The starting design was a nanobody (VHH) modelled against UPF0235 protein C8N29_101217 from Pseudomonadota, which it met mainly through CDR2 and one face of its framework.

Target: MATEAIQQHGSDLVLNLHVQPNAARSEFVGLHGQALKVRLHAPPVDGKANDELCRFLAHIFAVNKKSVQLLSGETTRTKRVRVQNVVCLPPSIIKILQGVVS

Starting design: EVQLVESGGRLVRTGGSLRLSCAASGSISGISQMGWFRQAPGKEREVVALILVSSGDTWHADFVKGRFTISRDNAKNTVYLQMNSLKPEDTAVYYCAANNEEDNRKYWGQGTQVTVSS

Co-folded model of the target and the binder:
Amino acid sequence: MATEAIQQHGSDLVLNLHVQPNAARSEFVGLHGQALKVRLHAPPVDGKANDELCRFLAHIFAVNKKSVQLLSGETTRTKRVRVQNVVCLPPSIIKILQGVVS
Amino acid sequence: EVQLVESGGRLVRTGGSLRLSCAASGSISGISQMGWFRQAPGKEREVVALILVSSGDTWHADFVKGRFTISRDNAKNTVYLQMNSLKPEDTAVYYCAANNEEDNRKYWGQGTQVTVSS
């Protein structure tokens, strides 16, 4: 199913995200449909929001920024992002998805 | 420095069950997350299940949901992977991993082989 919040591809993950720019801080906050809902501390200007998203994901997954690639949704709030060589999930994501399965 | 030692991998038949263990030792106070990964020959390593040390919250990859369960014994600093309804595609080397926030490092065990025969 291509609509799941996290799809695993080898050592990489593809995240299905719903993005809310213009927030006081960047953080995962829950689900929007089957997408992980993420607020970004960036203006709703395409390049800036996308740059902050990639920076934020690299930070919380503890990977190099080059390991984070926007796959789709360059100009929309619904985005797919690849994170390479994942060895952990951020606690906020685990807590959000834990509540969904229980 | 953290040391991880996996055990429990062996040959089992399709439909069988197996429990893997991973004991952590050394500078373990900074470990925030532990988990299981697997790598089959010619394939990339993939995440199987993760557990947060502080809360016990777990996450399981979709391809193992309902079949595998990660758990942790806090007193022994040991994580387990209970593997039920095993399939040939579960054949892989299973690795224990831990993230340590105090030194910002990722630690890996040497792996334990699981082979599922038809």

Numbering runs sequentially along each chain, not by an antibody scheme. The binder's L50, L52 and W59 covered a hydrophobic patch formed by target L89, P91, I94 and L97, while its F37, K106 and W108 gathered around target V87. Hydrogen bonds joined binder Q33 to the backbone of target L89, and binder E44, V47 and T58 to target S11, Q8 and Q98, respectively.

All structures here were generated by a model, and the effects on binding were predicted from them, not measured.

## Design 1: N100E+N104R

In this binder, N100E+N104R was predicted to boost binding. Neither CDR3 asparagine had held a steady contact, and E100 made none either. R104, however, lay against target H59 and A62 and hydrogen-bonded to the former's backbone. Arginine's reach is the likelier explanation, although the replacements were not tested separately. Both were carried forward in the running best.

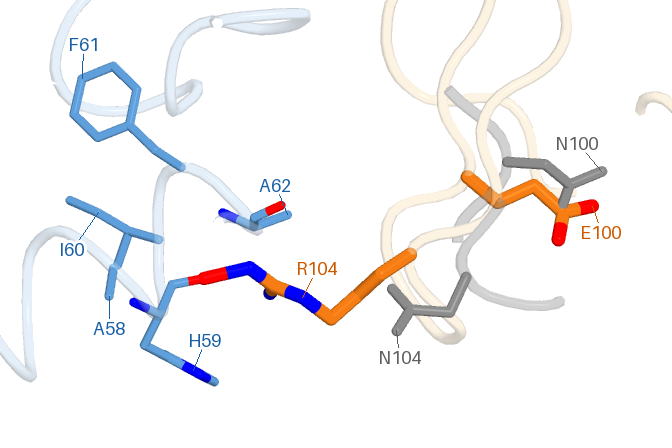
N104R and N100E with target A58 to A62, showing old side chains in gray, new ones in orange and target residues in blue. Throughout, dashed lines are the polar contacts of just the one model drawn; the text follows the consensus of the predictions, so the two can differ.

## Design 2: S55R+R104H

With S55R+R104H in place, modelled engagement of the target was far worse than for the running best. The shorter H104 still touched target A62 but lost target H59. In CDR2, S55 had only grazed target K95, whereas R55 pressed a like charge against it. Either change could have been costly.

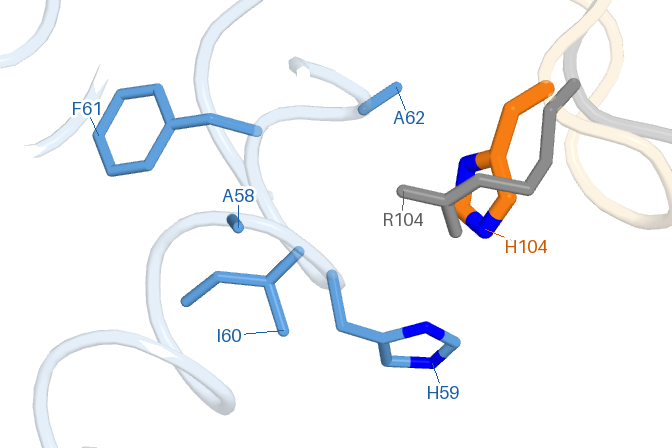
R104H with target A58 to A62.

## Design 3: L50D

After L50D, the predicted affinity was far lower. L50 had rested on target L89 and I94, and the variant could not be placed reliably. Burying a carboxylate among hydrophobic side chains strips it of water without compensation, which probably explains the loss.

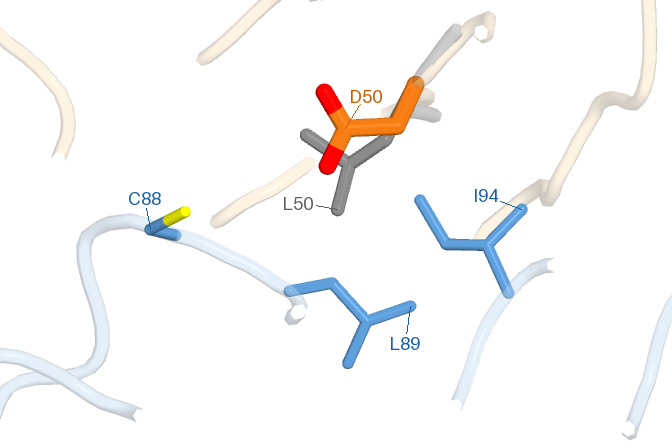
L50D with target C88, L89 and I94.

## Design 4: L50I+L52F+T58F+R104Y

The combination L50I+L52F+T58F+R104Y sharply reduced computed binding. It altered two leucines on the hydrophobic patch and two residues that hydrogen-bonded to target Q98 and H59. No dependable complex emerged, so the damage could not be assigned to any one replacement.

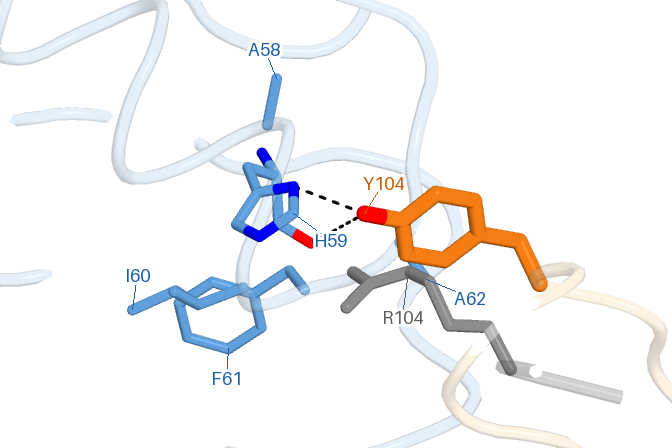
R104Y with target A58 to A62.

## Design 5: L50G+N99D

With L50G+N99D, the binder was expected to engage the target far less well than the running best. Glycine removed the side chain covering target L89 and I94, and aspartate put a charge where N99 had brushed target V87 and C88. Both are plausible liabilities, but the variant's placement was too uncertain to tell.

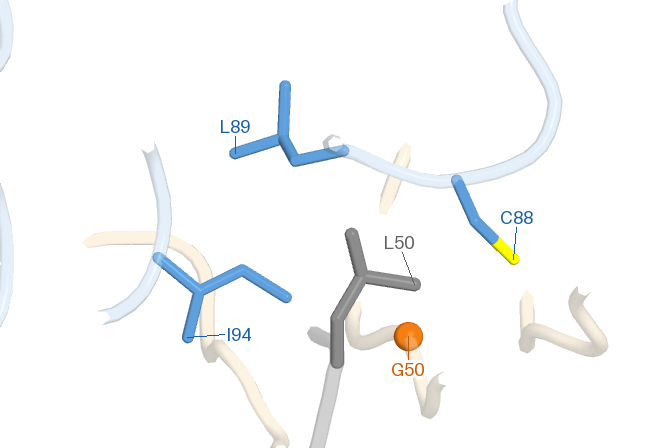
L50G with target C88, L89 and I94.

## Design 6: K106T

After K106T, the predicted affinity was far higher. Direct contacts do not explain this: K106 had touched target V87 and hydrogen-bonded to the backbone of target A62, while T106 merely skimmed that valine. However, binder N99 gained a hydrogen bond to the target's V87 backbone, so removing the long lysine may have let CDR3 settle better. This became the running best.

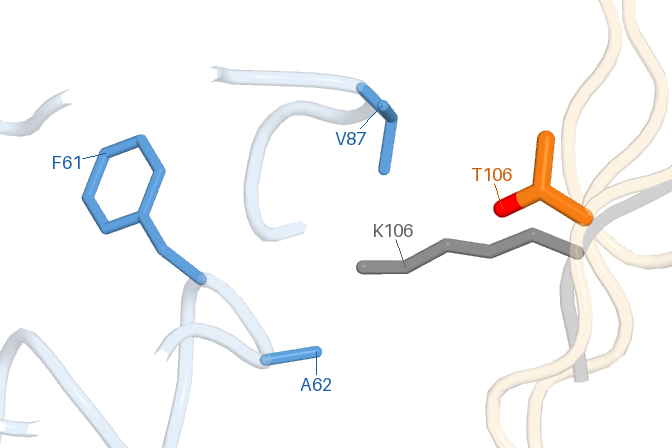
K106T with target F61, A62 and V87.

## Design 7: S32T

In this binder, S32T left predicted binding about the same. Neither serine nor threonine at this CDR1 position contacted the target steadily. Binder R104 lost a hydrogen bond to the side chain of target H59, apparently at little cost. The running best stayed unchanged.

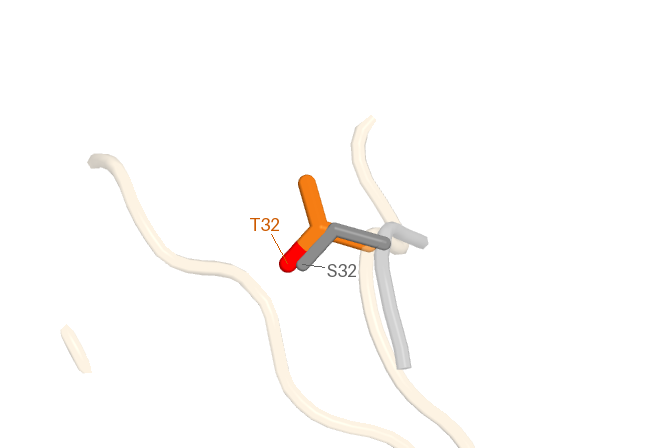
S32T, with no target residue near enough to be drawn.

## Design 8: W59F+R104T

With W59F+R104T in place, modelled engagement was worse than for the running best. The smaller ring kept target L89 and L97 but lost I94, and T104 kept target A62 but lost H59. Binder F63 also left target Q8, and binder N99 lost its hydrogen bond. Shortening both side chains probably thinned the interface.

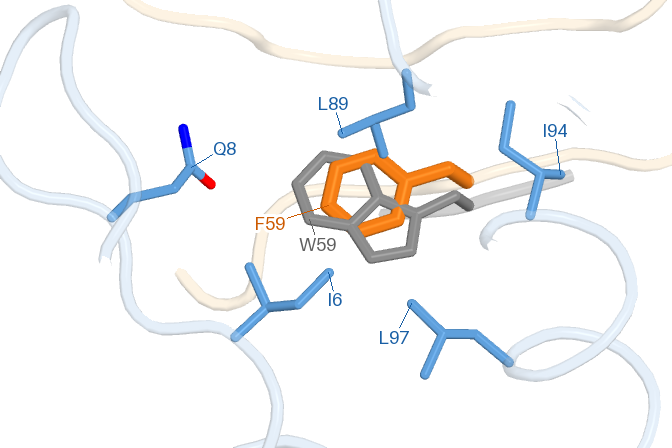
W59F with target I6, Q8, L89, I94 and L97.

## Design 9: D57L+W59E

After D57L+W59E, the computed affinity was lower. L57 touched target K95, where D57 had touched target Q98. E59 kept target L89, gave up I94 and L97, and hydrogen-bonded to target Q98 and the M1 backbone. Further contacts formed at the target's N-terminus, but seemingly did not repay the lost hydrophobic cover.

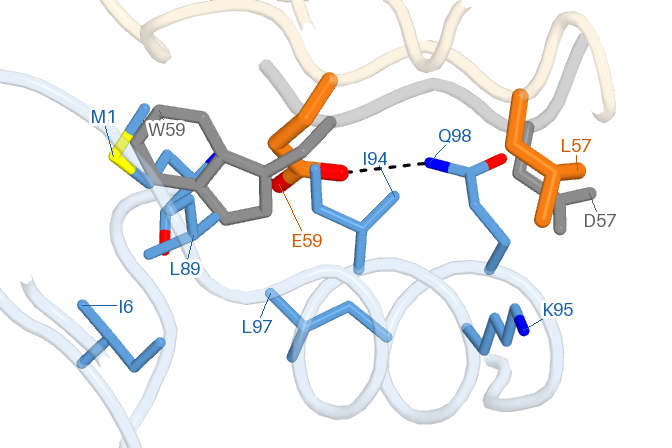
W59E and D57L with target M1, L89, I94, K95, L97 and Q98.

## Design 10: G30S+T58A+N99H+E102R

Together, G30S+T58A+N99H+E102R did not appreciably alter predicted binding. Binder positions 30 and 102 still lacked steady contacts. Alanine lost threonine's hydrogen bonds to target Q98, and H99 traded a bond to target V87 for contact with C88. New hydrogen bonds from binder R45 to target S11 and binder R104 to target A58 may have compensated. The design was not kept.

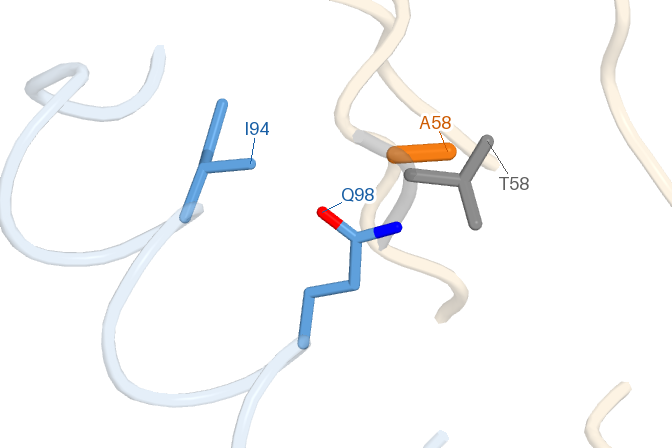
T58A with target I94 and Q98.

## Design 11: L50R+L52N+D57L+N99P

With L50R+L52N+D57L+N99P, predicted engagement fell far below that of the running best. No trustworthy arrangement was found. Charged and polar groups replacing the leucines over target L89, P91 and I94 are the natural suspects, though proline might also have distorted CDR3.

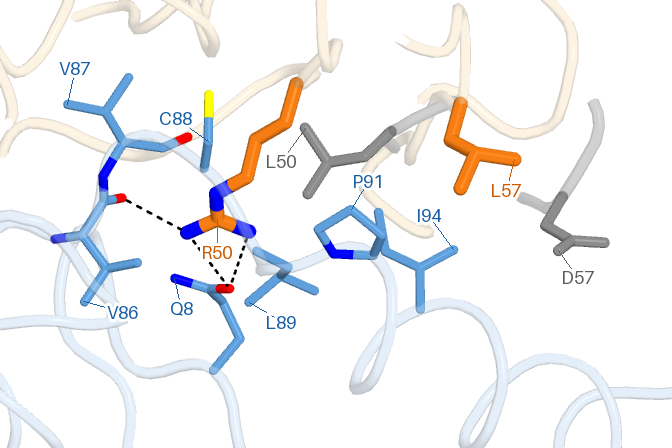
L50R and D57L with target V87, C88, L89, P91 and I94.

## Design 12: Q33M+T58H

After Q33M+T58H, the expected affinity was far lower. M33 kept target C88 and added I94, but lacked the amide that had bonded to the target's L89 backbone. H58 held target Q98 through its backbone only. Since design 10 had tolerated losing T58, suspicion falls on Q33M, although histidine could have brought its own cost.

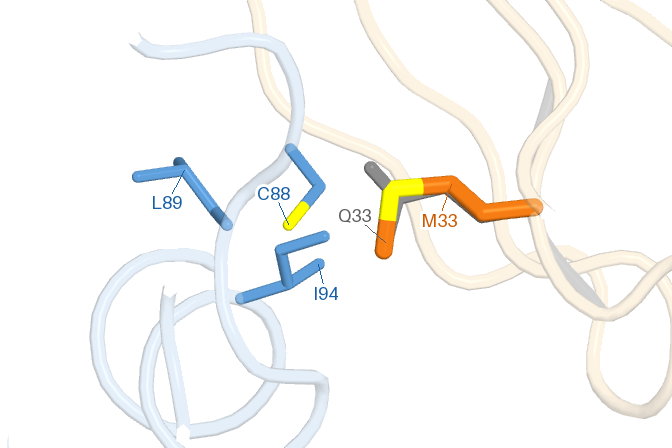
Q33M with target C88, L89 and I94.

## Design 13: Q33F

On its own, Q33F greatly reduced predicted binding. Q33 had lain against target C88 and bonded to the L89 backbone, and the variant found no convincing fit. Phenylalanine is bulkier and cannot supply that bond, so both replacements tried here suggest a need for a polar side chain.

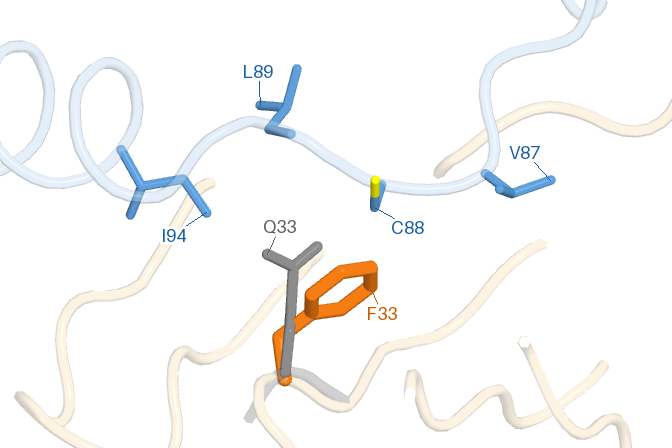
Q33F laid onto the earlier design's pose, with target V87, C88, L89 and I94.

## Design 14: S32T+D57L+N99H+R105K

With S32T+D57L+N99H+R105K in place, modelled engagement was better than for the running best. L57 exchanged target Q98 for K95 and V100, whose aliphatic carbons suit leucine, and H99 again traded its bond to target V87 for contact with C88. T32 and K105 made no steady contacts. Binder E101 reached target P91 and binder R104 bonded to the target's A58 backbone, while side-chain bonds to target Q98 and H59 disappeared. Three of these replacements had appeared earlier without a gain, so none can take sole credit. All four entered the running best.

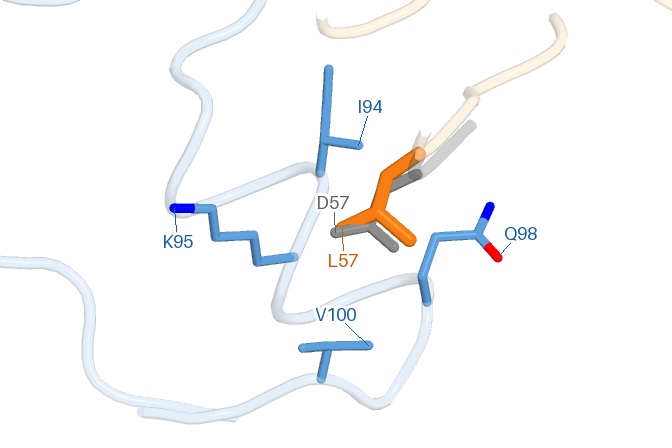
D57L with target I94, K95, Q98 and V100.

## Design 15: Q33M+L52W+L57G+E101S

After Q33M+L52W+L57G+E101S, the computed affinity was far lower. The old residues had bonded to target L89 and covered P91, I94, K95 and V100; the new contacts could not be modelled with confidence. A missing amide, crowding by tryptophan and lost packing could each have contributed.

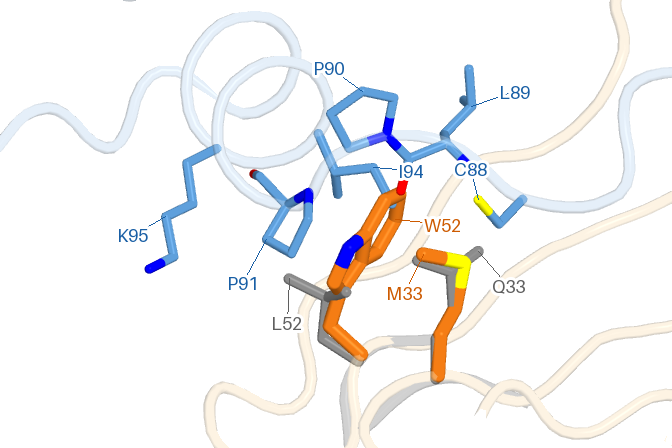
L52W and Q33M laid onto the earlier design's pose, with target C88 to P91, I94 and K95.

## Design 16: T106P

In this binder, T106P was predicted to reduce binding severely. Proline touched target V87 as threonine had, but binder E101 left target P91, and binder R104 lost its bonds to the backbones of target A58 and H59. Proline's constrained backbone probably reshaped CDR3, so a small side chain alone was not enough.

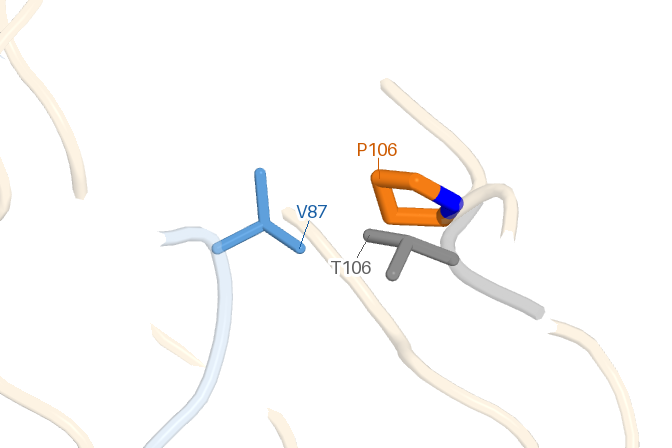
T106P with target V87.

## Design 17: L52F+L57F+W59K+R104L

With L52F+L57F+W59K+R104L, predicted engagement was far poorer than for the running best. The complex remained ill-defined, leaving only chemistry as a guide. Lysine brought charge where tryptophan had covered target L89 and I94, leucine could not make arginine's hydrogen bonds, and the phenylalanines may have crowded the target's helix.

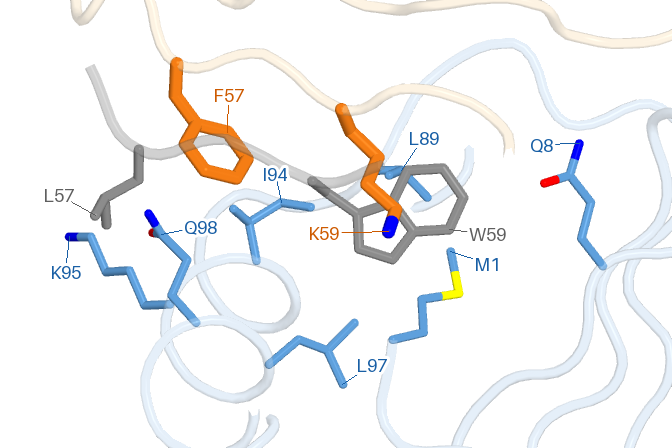
W59K and L57F with target L89, I94, K95, L97 and Q98.

## What the predictions favor

Design 14 was the overall best, with a confidently modelled interface and far better predicted binding than the start. It carried S32T+D57L+N99H+N100E+N104R+R105K+K106T.

Final design: EVQLVESGGRLVRTGGSLRLSCAASGSISGITQMGWFRQAPGKEREVVALILVSSGLTWHADFVKGRFTISRDNAKNTVYLQMNSLKPEDTAVYYCAAHEEEDRKTYWGQGTQVTVSS

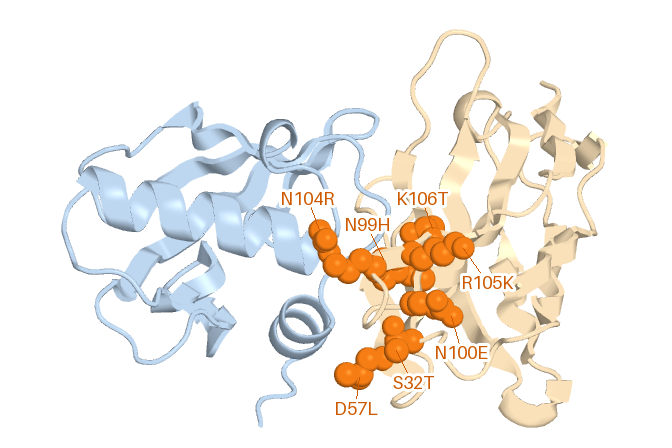
The whole final complex, with the target pale blue, the binder pale orange and side chains that differ from the start as orange spheres.

The predictions favor a hydrophobic centre, with binder L50, L52 and W59 over target L89, P91 and I94, beside a Q33 amide bonded to the target's backbone. Of these, only positions 50 and 33 were tested alone. In CDR3 they favor a long hydrogen-bond donor, R104, reaching target A58 and H59, and threonine over lysine or proline at 106. Binder L57 and H99 were favored only in combination. The framework contacts, F37 and W108 on target V87, E44 on target S11 and V47 on target Q8, persisted but were never varied.

Binder position 32 tolerated a conservative change. The predictions argue against charge or lost bulk at binder positions 50 and 59, hydrophobic residues at 33 and proline at 106, and more tentatively against replacing R104 or adding positive charge beside target K95.